Scientist: The target is a DUF402 domain-containing protein from Eubacteriales, possibly just one domain of it: MISMSSNGNIKLWTAQSKIVVDTIESKGIYHVKREFILNKYREISKLFLEPYDWFVGRASKIITPPPGAEYAIWMYANPGMISNYGPGDYIIEAEVPRDNVLMLDEGKWLRILNLSYIPLDSKDEERFKNSIREYGLTHDSQAYTSNFYPALKREITRSWDRLFDDSIKLSEFRMGALWELKREWIKEISEPK

The starting design is a 63-residue minibinder: MSEKQKRGEEALAKQFGEGSDAEKEALRILRNNIPLFLKVLKDDSEDDLKKALRYVLVKNAIQ

The two are predicted to dock like this:
Amino acid sequence: MISMSSNGNIKLWTAQSKIVVDTIESKGIYHVKREFILNKYREISKLFLEPYDWFVGRASKIITPPPGAEYAIWMYANPGMISNYGPGDYIIEAEVPRDNVLMLDEGKWLRILNLSYIPLDSKDEERFKNSIREYGLTHDSQAYTSNFYPALKREITRSWDRLFDDSIKLSEFRMGALWELKREWIKEISEPK
Amino acid sequence: MSEKQKRGEEALAKQFGEGSDAEKEALRILRNNIPLFLKVLKDDSEDDLKKALRYVLVKNAIQ
Repeated sequence: MISMSSNGNIKLWTAQSKIVVDTIESKGIYHVKREFILNKYREISKLFLEPYDWFVGRASKIITPPPGAEYAIWMYANPGMISNYGPGDYIIEAEVPRDNVLMLDEGKWLRILNLSYIPLDSKDEERFKNSIREYGLTHDSQAYTSNFYPALKREITRSWDRLFDDSIKLSEFRMGALWELKREWIKEISEPK
Repeated sequence: MSEKQKRGEEALAKQFGEGSDAEKEALRILRNNIPLFLKVLKDDSEDDLKKALRYVLVKNAIQ
């Protein structure tokens, strides 16, 4: 469930390191830099930077990123969805103006992160699974990462625009993508329970 | 260590190269997220194993 204020602001939660919290407190604003991702994830970043680059290219045409914002900040519509934190991290609760956030289906975003097809519906999902199986493959990412299945890869990539089509639902879980997180939007910073 | 976790760790070694810095970081992520890994692993097939490992690694990167 998405919680909204009477002014249309959207309540969102994210887990962030102390460095991010300190940046917001000292500078009033936080932007994600590619450098931060590379420093944190090193070689593992290769698994998701291509999907991230794809997202930046598409989302920039919907909400123009301000200078300094290189990737999105990802927030959850429900604090129970947060699972990627450790000791010393903080939970940030914010109310974000509707015009500053792109609300997305987490299930679709996770398909993209896993180099996988976003189906129109359950029939389409079964049709595509059958196509993968007919090529002798067991999952979508094999087709995406190989040079031998260009028609399948093209079909997968084209399906990702469905991330931005609210008439197509894959999951009940909603995320928000922001180019920046401003101190004035923050309602509470707490330690994870 | 469970048999599923052991298989997951072996698969990471194959994917990233045994002894590599990428394997070490992937192992750290897996070991810190075992409940999630076990939750998303639906059966013991090799393909489901690879899918579950990728899911855990990329979901950990959502920030």

Where do they meet?

Colleague: The binder's third helix lies against target L47, L113 and L115, and its second against target E43 and I44. Its tail, positions 61 to 63, reaches an aromatic region that includes target Y41, F48, Y52 and W74. Every structure and binding effect we discuss is computed, not measured. Each step edits the best design so far, the template, and is compared with it.

Scientist: What does N to F at position 60 do?

Colleague: Binder N60, in the third helix, grazes target Y41 and N84. The edit is predicted to be harmful, and the variant has no reliable placement on the target. A bulky ring may not fit where the small amide does.

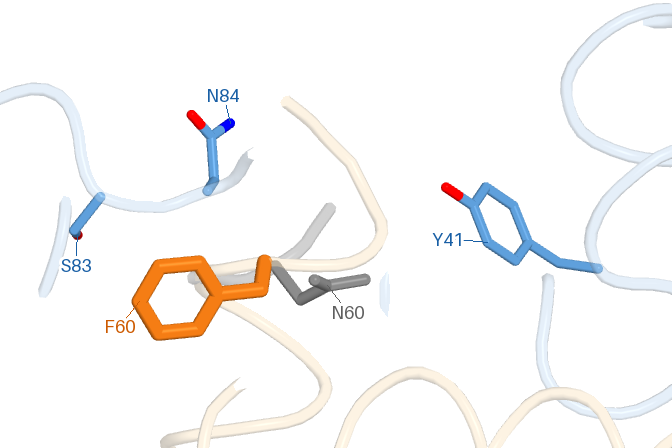
N to F at binder position 60, near target Y41, S83 and N84, with the old side chain gray, the new one orange and target residues blue. These views use one predicted model apiece and draw its polar contacts as dashes; some don't hold up in repeat predictions, and the text doesn't count them.

Scientist: And F to V at position 16?

Colleague: Binder F16, in the first helix, only brushes target L47. The variant ranks lower, and its binding mode is uncertain. So faint a contact explains little, though the ring may support the binder's own fold.

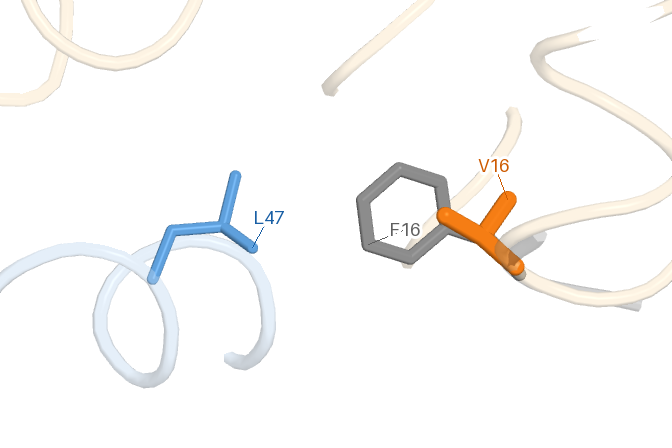
F to V at binder position 16, overlaid on the earlier pose beside target L47.

Scientist: What about R to Y at position 54?

Colleague: Binder R54, in the third helix, hydrogen-bonds to the backbone of target L47 and L113 and lies against L47 and L115. Tyrosine is predicted to diminish binding, and no dependable complex emerges. It probably cannot imitate arginine's flexible reach to separate backbone carbonyls.

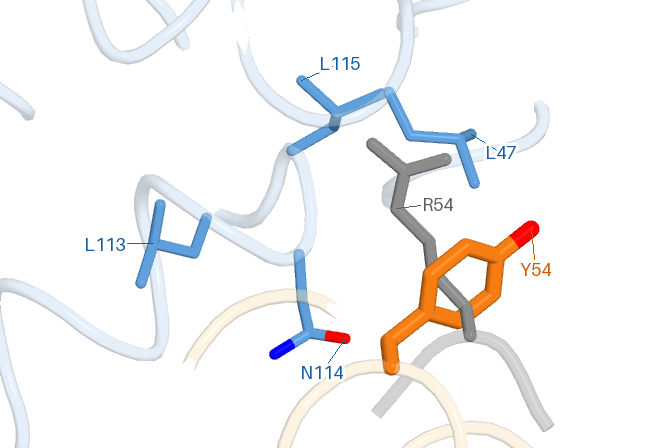
R to Y at binder position 54, with target L47, L113, N114 and L115.

Scientist: How does L to T at position 57 fare?

Colleague: Binder L57, a turn further along, rests on target L47. This variant is a poorer predicted binder, with no settled position. Threonine is shorter, more polar and less suited to a helix, and any of those could matter.

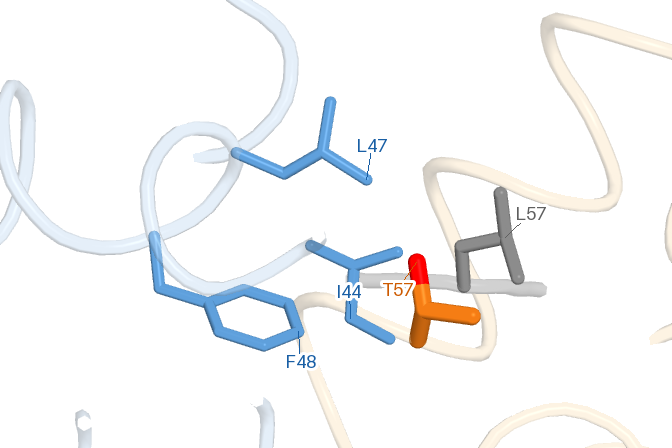
L to T at binder position 57, near target I44, L47 and F48.

Scientist: And I to K at position 62?

Colleague: Binder I62, in the tail, contacts target W74, L113 and M175, and its backbone hydrogen-bonds to N84. The edit is predicted to be harmful, leaving the pose in doubt. A positive charge may be unwelcome among those nonpolar neighbors. The starting design remains the template.

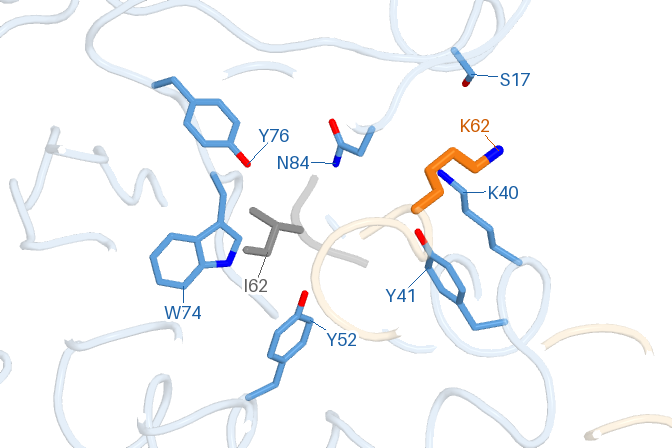
I to K at binder position 62, overlaid on the earlier pose near target K40, Y41, W74 and N84.

Scientist: What happens with Q to F at position 63?

Colleague: Binder Q63, the terminal residue, uses its backbone to hydrogen-bond with target Q16 and W74. Phenylalanine is predicted to boost binding greatly, and it enters the template. The ring nestles among target V32, F36, I37, Y41, F48 and Y52, while its backbone bonds to Y30. Filling that hydrophobic pocket is the likely benefit. The tail also rearranges: binder I62 leaves target W74 and L113, and its backbone bond moves from N84 to K40. Elsewhere, binder D21 gains a salt bridge to target R42, and binder E25 meets target Y41.

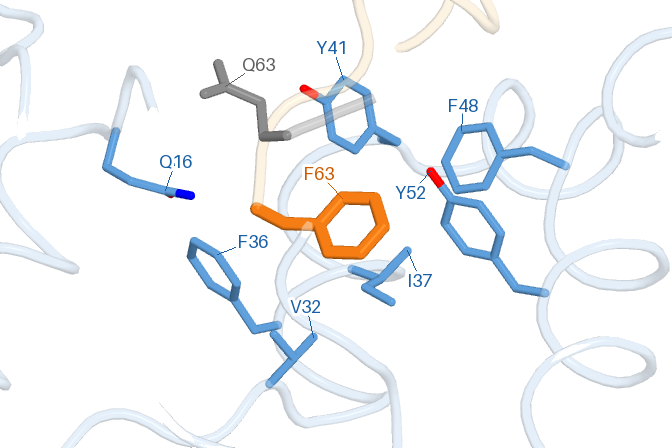
Q to F at binder position 63, with the old binder overlaid on the new pose among target V32, F36, I37, Y41, F48 and Y52.

Scientist: What about E to D at position 25?

Colleague: Binder E25, in the second helix, leans on target Y41 and I44. The variant ranks far lower. Aspartate only skims target residues 41 to 44, while binder A26 loses target I44 and binder D47 loses a hydrogen bond to target Q142. The charge is unchanged, so glutamate's extra carbon probably matters for reach and packing.

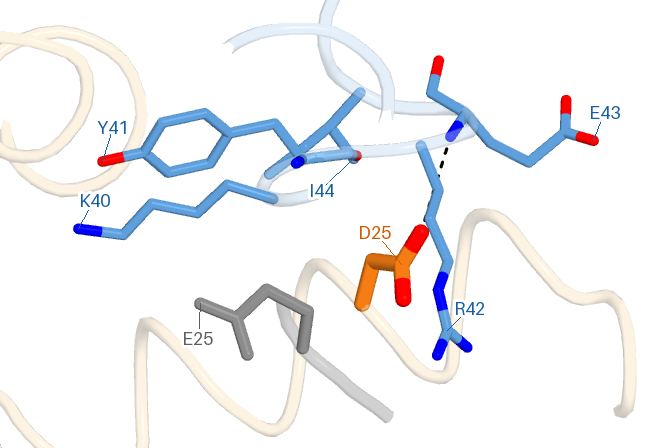
E to D at binder position 25, beside target Y41, R42, E43 and I44.

Scientist: Suppose L to V at position 57 comes together with F to A at position 63?

Colleague: Binder L57 sits against target L47, and binder F63 occupies the hydrophobic pocket. Together the edits are predicted to diminish binding sharply, and the binder cannot be placed with confidence. Both remove nonpolar surface, but their shares of the loss cannot be separated.

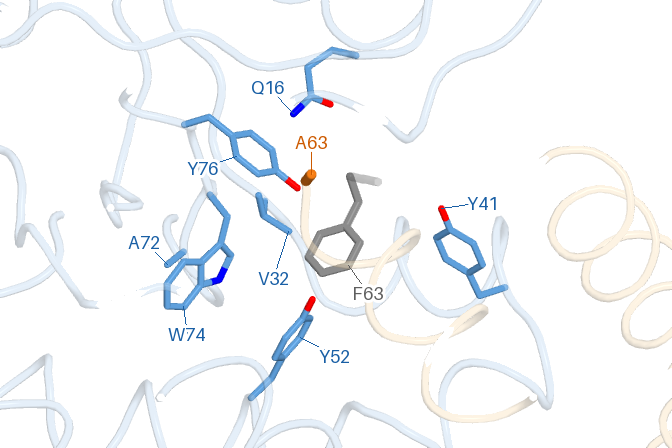
F to A at binder position 63, overlaid on the earlier pose near target V32, Y41, Y52 and W74.

Scientist: And A to I at position 61?

Colleague: Binder A61, at the start of the tail, touches target Y41 and F48. The result is a much better predicted binder, which becomes the template. Isoleucine keeps those neighbors and reaches target Y52, plausibly filling space that alanine leaves empty. Binder I62 also picks up target Y85. The gain comes despite losing the binder D21 salt bridge, binder V58's contact with target L47 and binder F63's with target Y41.

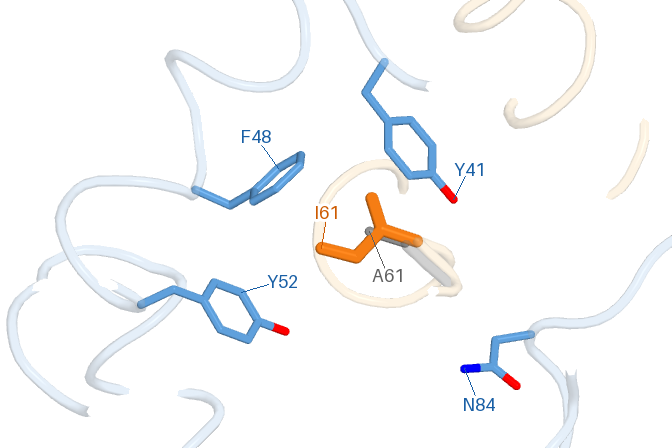
A to I at binder position 61, with target Y41, F48, Y52 and N84.

Scientist: What does V to I at position 58 do?

Colleague: Binder V58, in the third helix, lies against target L113. The edit is predicted to be very harmful. Isoleucine keeps L113 and adds target N114, but the whole pose shifts. Binder E25, N60 and I62 lose their contacts with target Y41, N84 and Y85, respectively. At a snug spot, one more carbon may push the binder out of register.

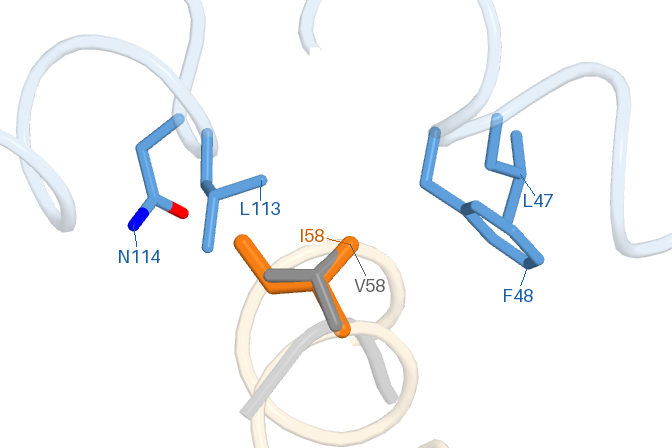
V to I at binder position 58, near target L47, F48, L113 and N114.

Scientist: How about F to M at position 16 with K to H at position 59?

Colleague: In this template, binder F16 rests on target E43 and I44, and binder K59, in the third helix, forms a salt bridge with target E106. The pair ranks far lower and yields no trustworthy pose. Methionine lacks the flat ring, and histidine is shorter than lysine and mostly uncharged. Either or both could be responsible.

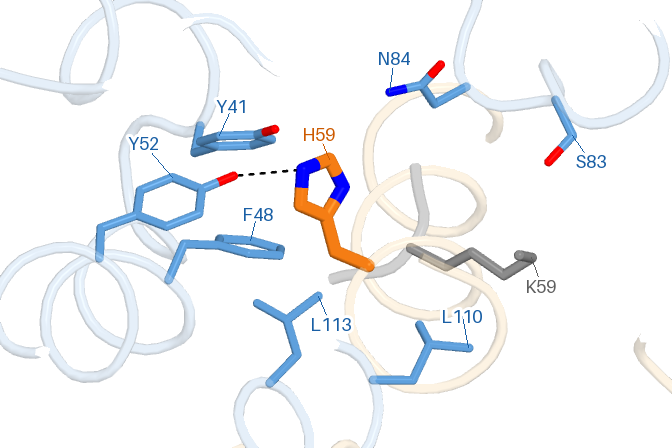
K to H at binder position 59, with target residues including S83, N84, L110 and L113.

Scientist: And I to M at position 61?

Colleague: Binder I61 contacts target Y41, F48 and Y52. Methionine is predicted to diminish binding. It keeps Y41 and F48 but loses Y52, although binder F63 gains contact with the first two. Isoleucine's stiffer, branched shape may fit this space better than a flexible chain.

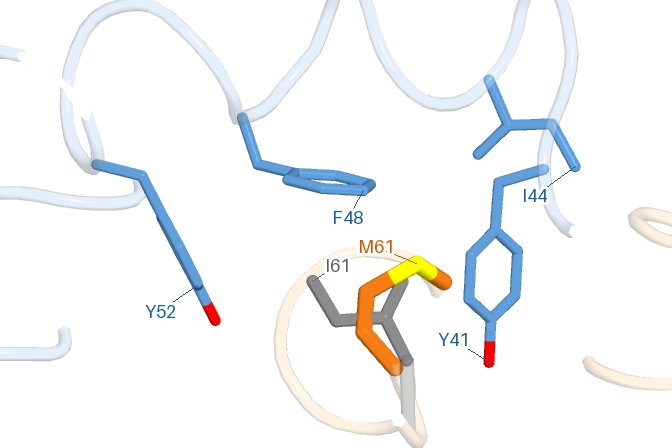
I to M at binder position 61, among target Y41, I44, F48 and Y52.

Scientist: What about I to V at position 62?

Colleague: Binder I62 now lies against target A15, Q16, N84 and Y85, with backbone hydrogen bonds to K40 and Y41. The edit is predicted to be harmless, with no real gain, so the template stands. Valine keeps the backbone bonds and N84, suggesting that isoleucine's other contacts contribute little.

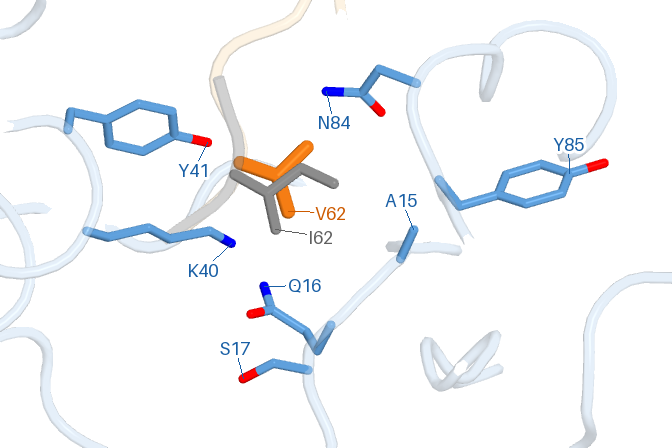
I to V at binder position 62, near target A15, Q16, K40, Y41, N84 and Y85.

Scientist: And R to K at position 28?

Colleague: Binder R28, in the second helix, just reaches target G86. The variant ranks about level and is not adopted. Lysine makes no lasting target contact, and binder I62 loses target Y85. This position seems peripheral to the interface.

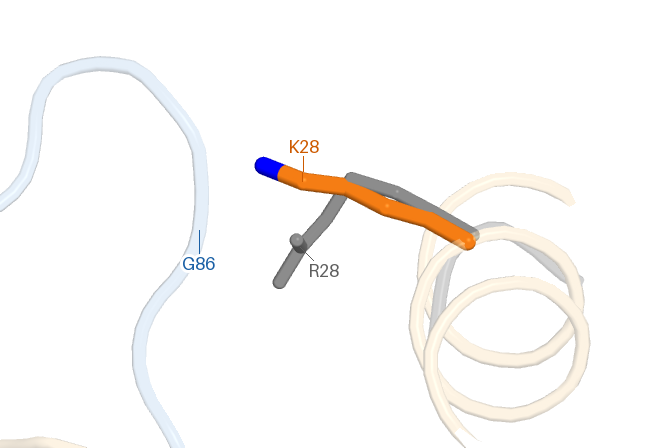
R to K at binder position 28, beside target G86.

Scientist: What comes of K to Y at position 51 plus I to Q at position 62?

Colleague: Binder K51, in the third helix, rests on target H139, and binder I62 still sits by target A15, Q16, N84 and Y85. The combination is predicted to be helpful and becomes the template. Binder Y51 stays against H139. Binder Q62 retains A15, Q16 and its backbone bonds, adding hydrogen bonds to target K40 and D89 and to the backbone of S17 and N84. Binder D47 also meets target Q142, and binder D48 hydrogen-bonds to target H139. A neutral amide seems well matched to the polar surroundings that position 62 now has, but neither edit appears alone, so the credit stays with the pair.

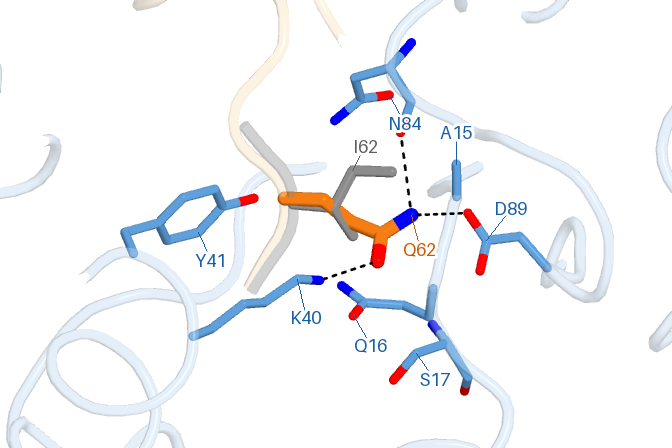
I to Q at binder position 62, with target Q16, S17, K40, N84 and D89.

Scientist: And F to M at position 63?

Colleague: Binder F63 touches target V32, F36, I37 and Y52, and its backbone bonds to Q16. Predicted binding is essentially unchanged, and phenylalanine stays. Methionine contacts target F36, I37 and Y41, keeps the Q16 bond and adds a backbone bond to W74. The pocket apparently accepts a large nonpolar side chain without requiring a ring.

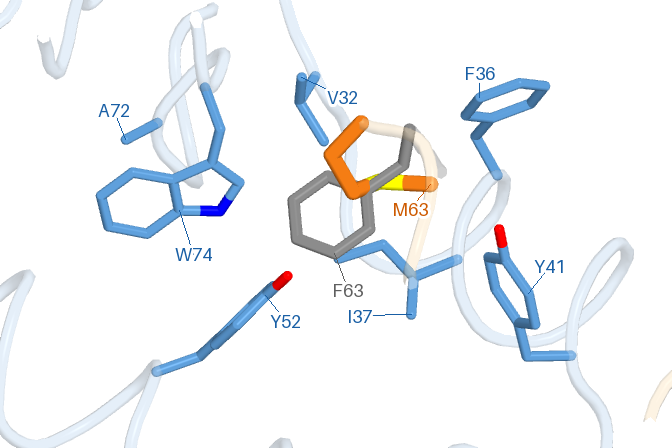
F to M at binder position 63, among target V32, F36, I37, Y41, Y52 and W74.

Scientist: Which design comes out best overall?

Colleague: The one carrying Y51, I61, Q62 and F63. It ranks far higher than the start, and its interface is predicted with confidence. Its sequence is: MSEKQKRGEEALAKQFGEGSDAEKEALRILRNNIPLFLKVLKDDSEDDLKYALRYVLVKNIQF

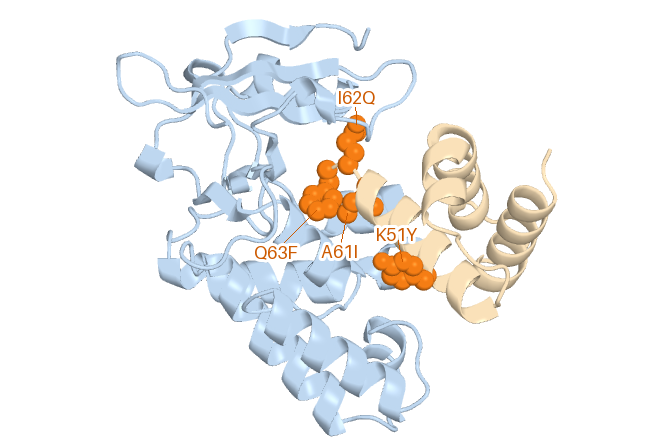
The final complex, with the target pale blue, the binder pale orange and the side chains that differ from the start as orange spheres.

Scientist: So what does this target want from a binder?

Colleague: The predictions favor a tail that fills its aromatic region: phenylalanine or methionine at binder position 63 against target F36 and I37, and isoleucine at 61 against target Y41 and F48. Between them, glutamine at 62 offers hydrogen bonds, though its advantage appears only alongside tyrosine at 51.

On the helices, they favor keeping binder R54 for the target's backbone, L57 and V58 for target L47 and L113, and E25 and F16 beside target I44. The salt bridge from binder K59 to target E106 looks worth keeping, but is never tested alone. They argue against shortening binder residues 16, 25 or 57, enlarging 58, putting a ring at 54 or 60, and placing lysine at 62, at least with the starting tail.